Q: What are the two sequences?

A: The target, a DWNN domain-containing protein from Bilateria: MSVHYKFKSALEYDTVTFDGLHISVKDLKNAIIQQKRIGKSTDFDLQVTNAQTKEVYEDENTLISKNASLLIARIPIIPQKNKSWEGYGGDNTPPTKLDEGGP

The starting design, a 120-residue nanobody: DVQLVESGGGLVQAGGSLGLSCAASGTLGNLYAMGWYRQAPGKQREMVATSLRGGITVYADSAKGRFTISRDNAKNTVYLQMNSLKPEDTAVYYCNYKEGYDYTDYTDYWGQGTQVTVSS

Computed backbone of the complex, before any changes:
Amino acid sequence: MSVHYKFKSALEYDTVTFDGLHISVKDLKNAIIQQKRIGKSTDFDLQVTNAQTKEVYEDENTLISKNASLLIARIPIIPQKNKSWEGYGGDNTPPTKLDEGGP
Amino acid sequence: DVQLVESGGGLVQAGGSLGLSCAASGTLGNLYAMGWYRQAPGKQREMVATSLRGGITVYADSAKGRFTISRDNAKNTVYLQMNSLKPEDTAVYYCNYKEGYDYTDYTDYWGQGTQVTVSS
């Protein structure tokens, strides 16, 4: 079975094929990341929107029915992701390139 | 202490076929991805094929129609059947397992690689 997706910047849809009648939002995102050869995504997440209803899927466990058309956008990851980095403290600009804003 | 072991690599003539397998030793948690990457000399490692949950398979354009990924979840084993091989498929092939639930937070496990050489 399949669903179809498109990044807002793309002109045509791509397809994800799966077994059964449904795919979770999480599994869809993982497939897109692999299809587009995107590495581990520590600086952005994907937002999945139903192209017909315009609903943004907030819960990654939501099941998407076969033949759905989906719109995909990149959104910034909040920089609360951390390691035990030593703070180069103070007022040094943090390494923030959060505004992946479209234009 | 998880280790991945590839097998099935070797020398094959162009147009031929080769089957790769990868098995894990040790205990793994939830695997959401099992796949194959390759690296030719002087090139970056690239994804060849990935098996995700729910029978989702993803192929590089260069592999579509020629390669088939499959998995045996009971054995935590992944396979790559490579058909219609070309000299440009010559590379070291690595299996990769991703333990976790999503693409933003997972642990990679890599095999040591197996050489595939396709002669003309």

Q: Where do they meet?

A: Mainly along a target helix running from Lys26 to Gln35. The binder's CDR2 covers part of that helix and reaches the target's Phe18, Asp19 and Ile23, while CDR3 lies between the helix and the target's Lys40 and Asp45. Numbering is sequential along each chain, not an antibody scheme. All structures and binding effects here are computed, not measured in a laboratory.

Q: With the starting sequence as the working design, is any binding penalty predicted from Y106E?

A: Yes, a penalty. Tyr106 in CDR3 lies against the target's Lys40 and hydrogen-bonds to it through the backbone. With glutamate, the complex has no reliable predicted arrangement. An opposite charge might seem to suit lysine, but it apparently cannot replace a broad ring beside that long side chain.

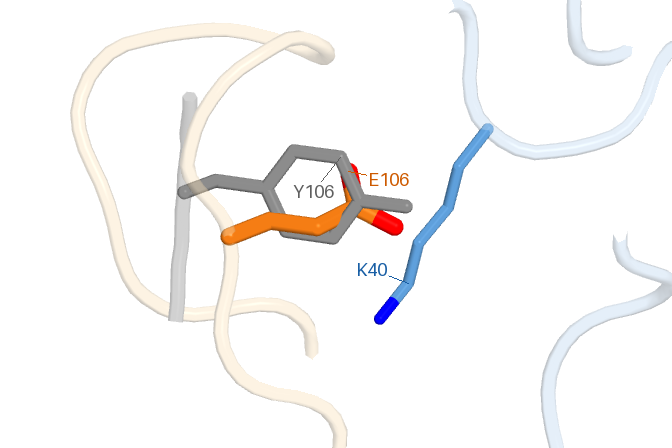
Y106E beside the target's Lys40, with the old side chain gray, the new one orange and target residues blue. Dashes in these pictures mark polar contacts in a single prediction; the text goes by what most predictions agree on, which may be fewer bonds.

Q: Is T104S predicted to be harmful or helpful to the complex?

A: Neither; roughly neutral. Thr104 in CDR3 only grazes the target's Lys40 and Ser41, and serine brushes those and Thr42. Elsewhere, binder Tyr37 loses its hydrogen bond to target Gln34, and binder Tyr103 its contact with target Lys29. Threonine's methyl group seems to contribute little, and the working design is unchanged.

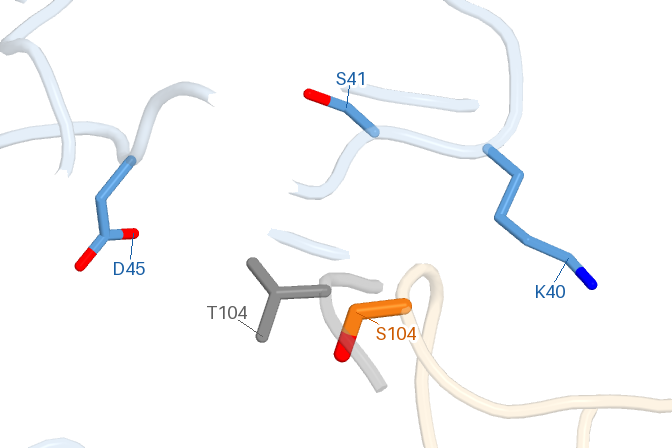
T104S with the target's Lys40, Ser41 and Asp45.

Q: If T107N were made, would predicted binding suffer?

A: No, it would hold steady. Neither side chain at this CDR3 position keeps contact with the target. Binder Met47 gains a contact with target Arg37, and binder Arg53 a salt bridge with target Asp27, but there is no net benefit and the substitution is not kept.

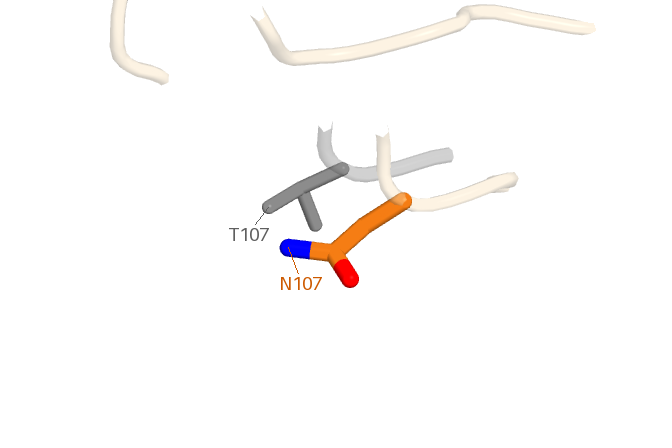
T107N, with no target residue near enough to be drawn.

Q: Is the V58K variant predicted to strengthen or weaken binding?

A: To weaken it. Val58 in CDR2 rests on Ala31, Gln34 and Gln35 of the target helix, and with lysine the binder cannot be placed with confidence. A long, charged side chain is probably a poor match for a spot that a compact hydrophobic one fills.

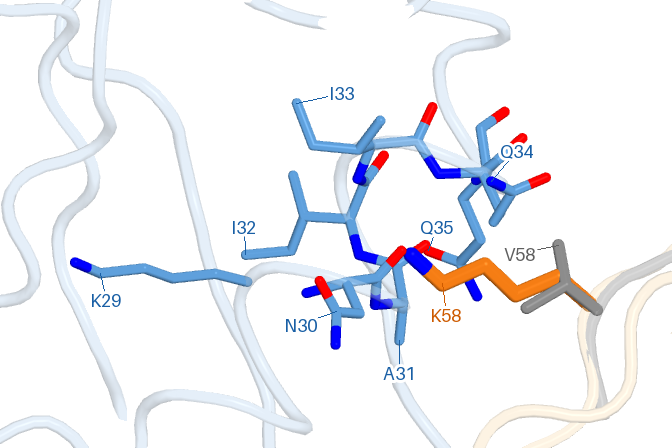
V58K laid onto the earlier design's pose, beside target residues Lys29 through Gln35.

Q: Is any binding penalty expected from I56T?

A: Yes, there is a penalty. Ile56 in CDR2 nestles against the target's Phe18, Ile23 and Asp27, and the threonine variant has no dependable pose. Threonine keeps the branched shape but is smaller and polar, so it likely covers this largely hydrophobic patch less well.

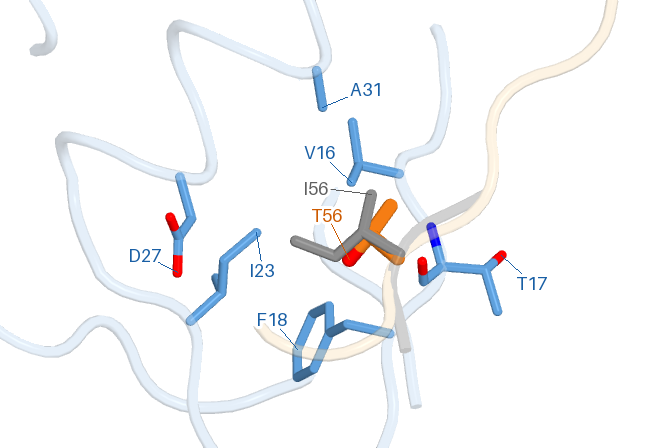
I56T laid onto the earlier design's pose, near the target's Val16, Phe18, Ile23, Asp27 and Ala31.

Q: Is V58T harmful or helpful in the predictions?

A: Harmful. Threonine is nearly valine's shape, yet the fit against the target's Ala31, Gln34 and Gln35 gives way to an uncertain pose. Since the change is essentially a methyl for a hydroxyl, the position appears to need nonpolar character as well as the right size.

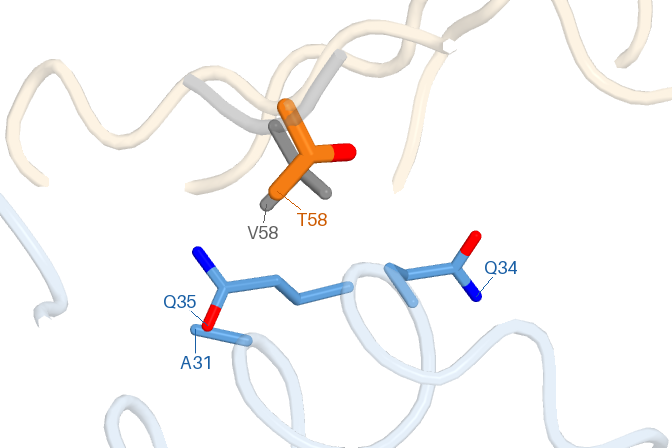
V58T with the target's Ala31, Gln34 and Gln35.

Q: If T50R were made, would modelled binding suffer?

A: Yes, it would. Thr50 in CDR2 both touches the target's Gln34 and hydrogen-bonds to it. Arginine leaves the binder's position unresolved. It can donate hydrogen bonds too, but is presumably too long for so close a partner.

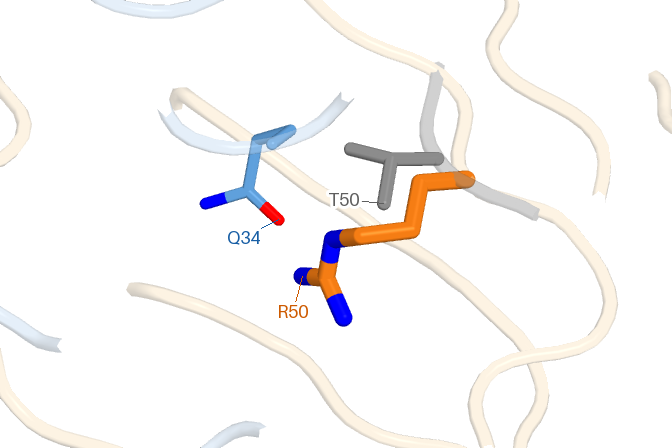
T50R beside the target's Gln34.

Q: Is V58E predicted to strengthen or weaken binding?

A: It is predicted to weaken it. No trustworthy pose replaces valine's seat on the target helix, even though the target's Arg37 offers an opposite charge nearby. Both charges and a neutral hydroxyl fare badly here, which suggests the trouble is polarity against Ala31 and its neighbours.

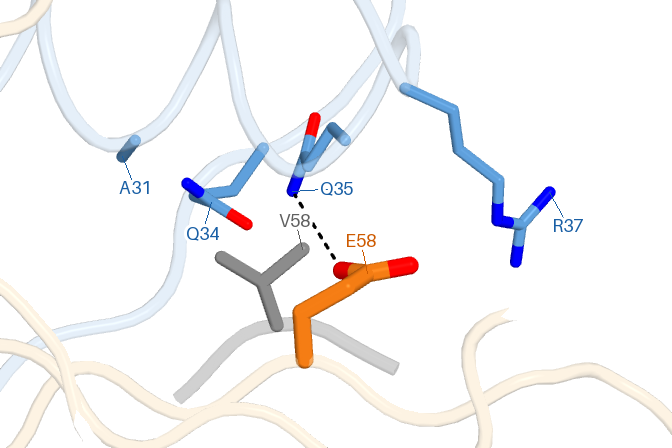
V58E with the target's Ala31, Gln34, Gln35 and Arg37.

Q: Any predicted penalty from D105Y?

A: None, and no bonus either. Asp105 in CDR3 has no lasting contact with the target, nor does tyrosine, while binder Tyr37 loses its hydrogen bond to target Gln34. An aromatic ring seems to add little without a surface to lie on, so aspartate stays.

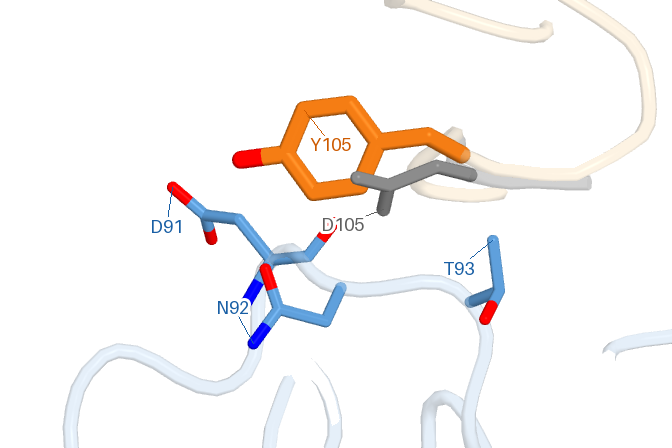
D105Y with the old binder laid onto the new pose, near the target's Asp91, Asn92 and Thr93.

Q: Is Y103H expected to harm or help the complex?

A: Neither; it comes out about even. Tyr103 in CDR3 touches the target's Lys29, Asn30, Ile33, Ser41 and Asp45, and hydrogen-bonds with Asn30, Asp45 and the Leu46 backbone. Histidine keeps only the Ile33 contact and makes a backbone-to-backbone hydrogen bond with Ser41; binder Tyr37 again loses its bond to target Gln34. The contacts don't explain why so much loss costs so little, though retaining an aromatic ring against Ile33 may matter. The working design keeps tyrosine.

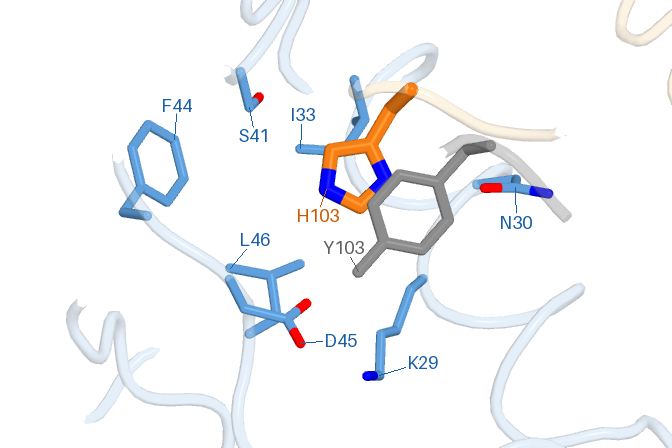
Y103H among the target's Lys29, Asn30, Ile33, Ser41, Phe44, Asp45 and Leu46.

Q: If D105W were made, would predicted binding suffer?

A: No, it would stay about level. Where aspartate has no steady partner, tryptophan reaches the target's Lys83, outside the main site, and the pose shifts. Binder Thr104 also hydrogen-bonds to Lys83, and binder Arg53 forms a salt bridge with target Asp27. These new contacts bring no overall gain, and the variant is set aside.

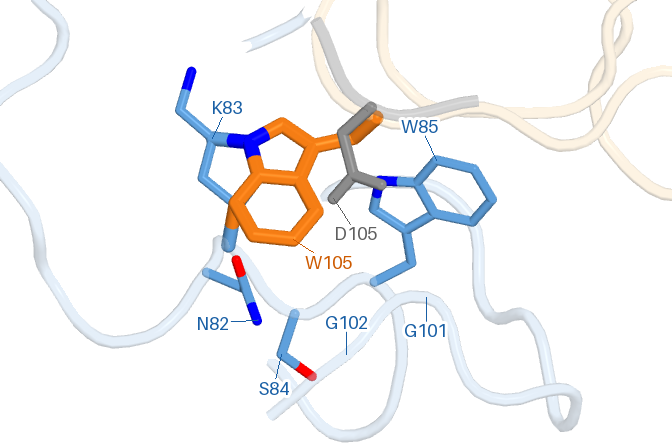
D105W with the old binder laid onto the new pose, near the target's Asn82, Lys83, Ser84 and Trp85.

Q: Is the V58Y variant predicted to strengthen or weaken binding?

A: To weaken it. Valine's contacts with the target's Ala31, Gln34 and Gln35 are replaced by an ill-defined pose. Tyrosine offers plenty of nonpolar surface but is probably too bulky. Taken with lysine, threonine and glutamate, it points to a position that needs something both small and hydrophobic.

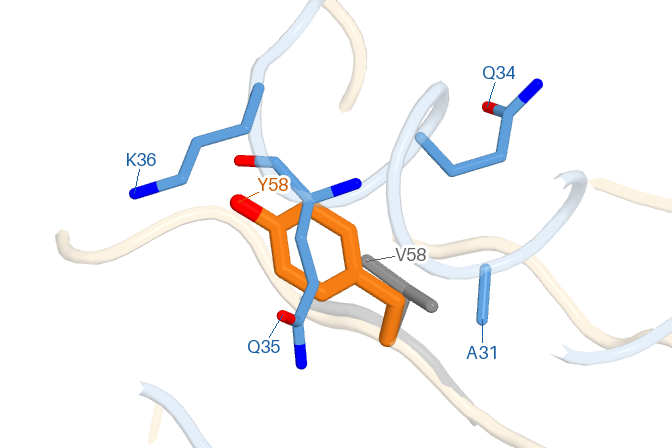
V58Y laid onto the earlier design's pose, with the target's Ala31, Gln34, Gln35 and Lys36.

Q: Does D102Y carry any predicted binding penalty?

A: None; it's a bonus. Asp102 in CDR3 touches the target's Lys26 but sits near the like charge of its Glu60. Tyrosine removes that pairing, lies along Lys26 and Lys29, and hydrogen-bonds to Lys29 and Asp45. Relief of repulsion and a better fit may both contribute.

Elsewhere, binder Tyr101 gains a backbone hydrogen bond to target Asn30, and binder Thr104 settles against target Ser41. The binder's Tyr37 loses its bond to Gln34, and its Leu52 loses contact with Asn30. This variant becomes the working design.

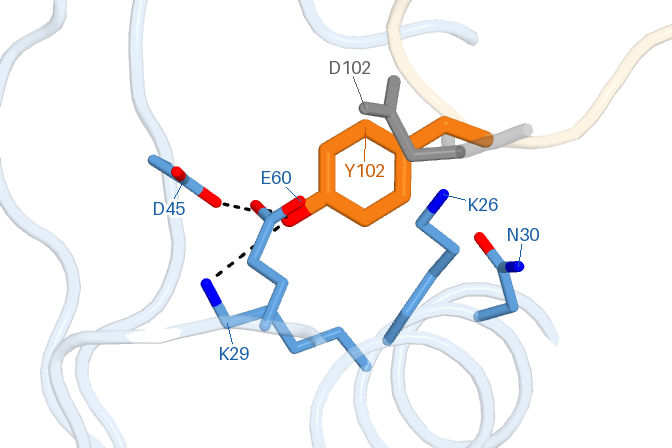
D102Y with the target's Lys26, Lys29, Asn30, Asp45 and Glu60.

Q: On that background, is Y103G predicted to be harmful or helpful?

A: Very harmful. Glycine removes the ring that lies against the target's Lys29, Asn30, Ile33 and Ser41, along with the hydroxyl that can bond to Asp45 and the Leu46 backbone. No credible pose remains. Unlike histidine, glycine probably leaves the space empty, and it may loosen the loop too.

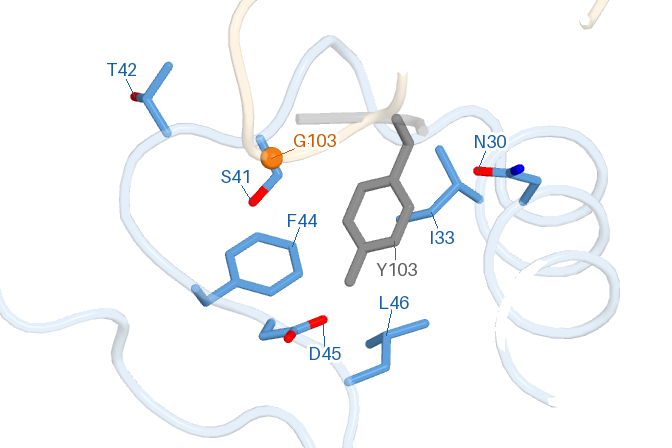
Y103G laid onto the earlier design's pose, with the target's Asn30, Ile33, Ser41, Asp45 and Leu46.

Q: If Y103R were made, would computed binding suffer?

A: Yes, severely. Arginine could in principle pair with the target's Asp45, but tyrosine's network gives way to an unreliable pose. A flexible, positive side chain may sit poorly between the target's Ile33 and Lys29. An aromatic ring looks like the shared feature of the tolerated residues, although histidine is tested only without Tyr102.

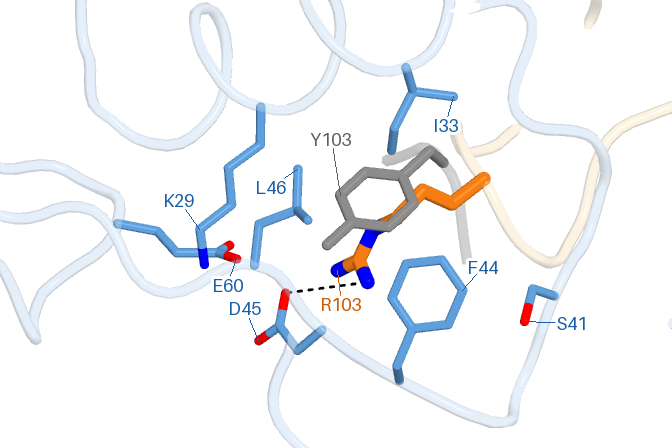
Y103R with the target's Lys29, Ile33, Ser41, Asp45, Leu46 and Glu60.

Q: Is Y106L predicted to strengthen or weaken binding?

A: To weaken it greatly. In the working design, Tyr106 leans on the target's Lys40 and makes hydrogen bonds with it, including to its backbone. With leucine, the docking becomes uncertain. Hydrophobicity alone seems insufficient, so tyrosine's flat ring or its hydroxyl may be what counts.

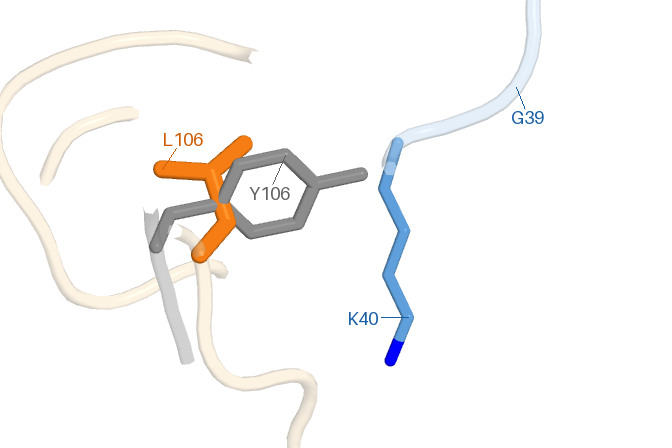
Y106L beside the target's Gly39 and Lys40.

Q: Is any penalty predicted from T104L?

A: No, a bonus. Thr104 touches the target's Ser41, whereas leucine extends to its Asp45 and Ile77. Binder Tyr103 gives up contact with target Asn30 and Ser41 along the way. Serine makes little difference here, so the gain plausibly comes from a longer nonpolar side chain reaching Ile77. T104L joins D102Y in the working design.

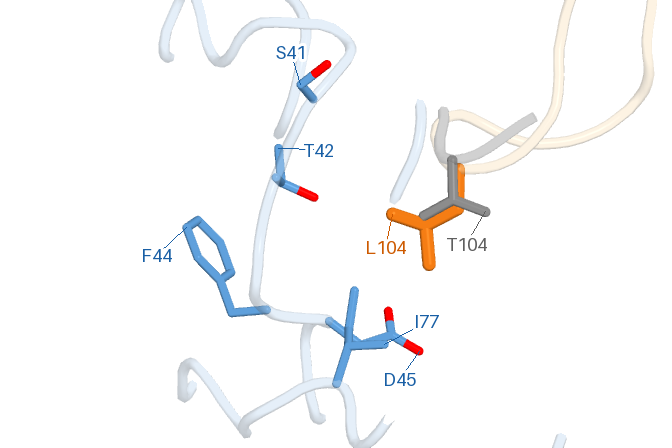
T104L with the target's Ser41, Thr42, Phe44, Asp45 and Ile77.

Q: Is Y106P harmful or helpful to the modelled complex?

A: Harmful, by a wide margin. Tyrosine's contact and backbone hydrogen bond with the target's Lys40 give way to a pose that cannot be trusted. Proline constrains the loop and has no backbone NH, but glutamate and leucine also fare badly, so losing the tyrosine side chain is the simplest common explanation.

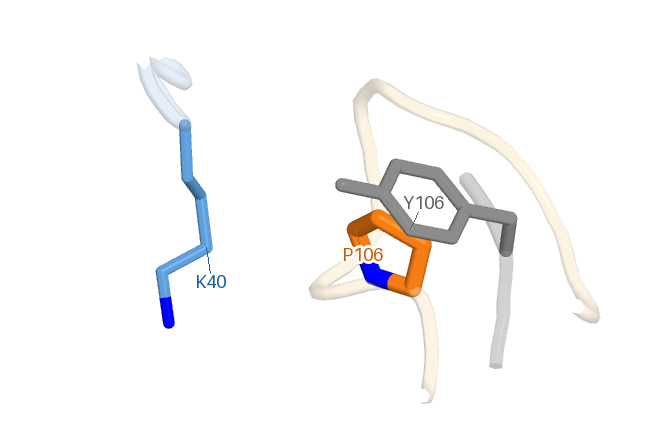
Y106P beside the target's Lys40.

Q: If G54L were made, would predicted binding suffer?

A: No, it would improve greatly. Gly54 in CDR2 makes only a backbone-to-backbone hydrogen bond with the target's Asp19. Leucine preserves that bond and adds a side chain against the target's Ile23 and Asp27, while binder Ile56 trades its contact with Ile23 for one with target Ala31. The two side chains likely cover this hydrophobic patch more fully together. The substitution is kept.

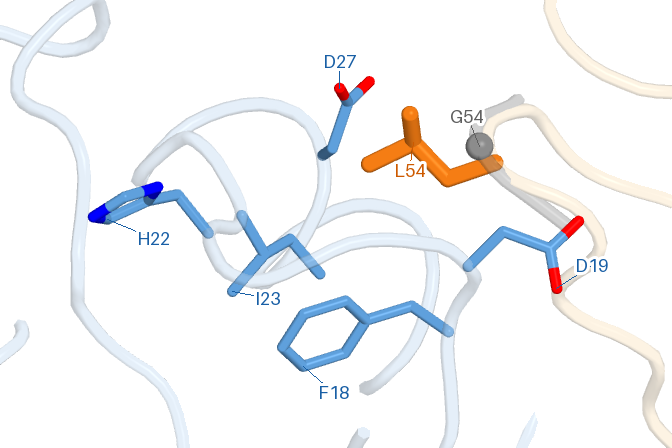
G54L with the target's Phe18, Asp19, His22, Ile23 and Asp27.

Q: Which design is best overall?

A: The one combining G54L, D102Y and T104L. It has a confidently modelled interface and is predicted to bind far better than the start.

Its sequence: DVQLVESGGGLVQAGGSLGLSCAASGTLGNLYAMGWYRQAPGKQREMVATSLRLGITVYADSAKGRFTISRDNAKNTVYLQMNSLKPEDTAVYYCNYKEGYYYLDYTDYWGQGTQVTVSS

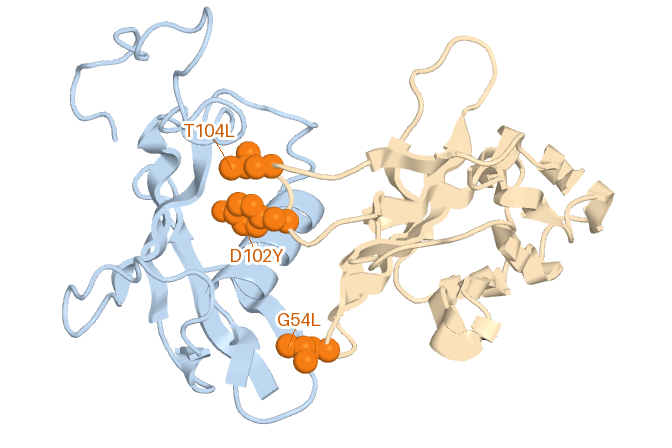
The whole final complex, with the target pale blue, the binder pale orange and the side chains that differ from the start as orange spheres.

Q: What does this target want from a binder?

A: In CDR2, the predictions favor hydrophobic side chains sized to their spots: Leu54 over the target's Ile23 and Asp27, Ile56 against its Val16, Phe18 and Ala31, and compact Val58 by its Gln34 and Gln35. Short, polar Thr50 supplies a hydrogen bond to the target's Gln34.

In CDR3, they favor aromatic rings beside the target's lysines. Tyr102 lies along Lys26 and Lys29 and, in the final design, hydrogen-bonds to Lys29, Asp45 and Glu60. Tyr103 sits against Ile33 with bonds to Asn30, Asp45 and Leu46, and Tyr106 rests on Lys40. Between them, nonpolar Leu104 reaches the target's Ile77.

The predictions argue against threonine at binder position 56, polarity or bulk at 58, arginine at 50, an acid at 102 near the target's Glu60, and giving up the ring at 103 or 106. The substitutions tried at 105 and 107 offer no expected gain. Charges that merely look complementary do not help at 58, 103 or 106; the predicted gains come from uncharged side chains that cover more target surface at the edge of existing contacts.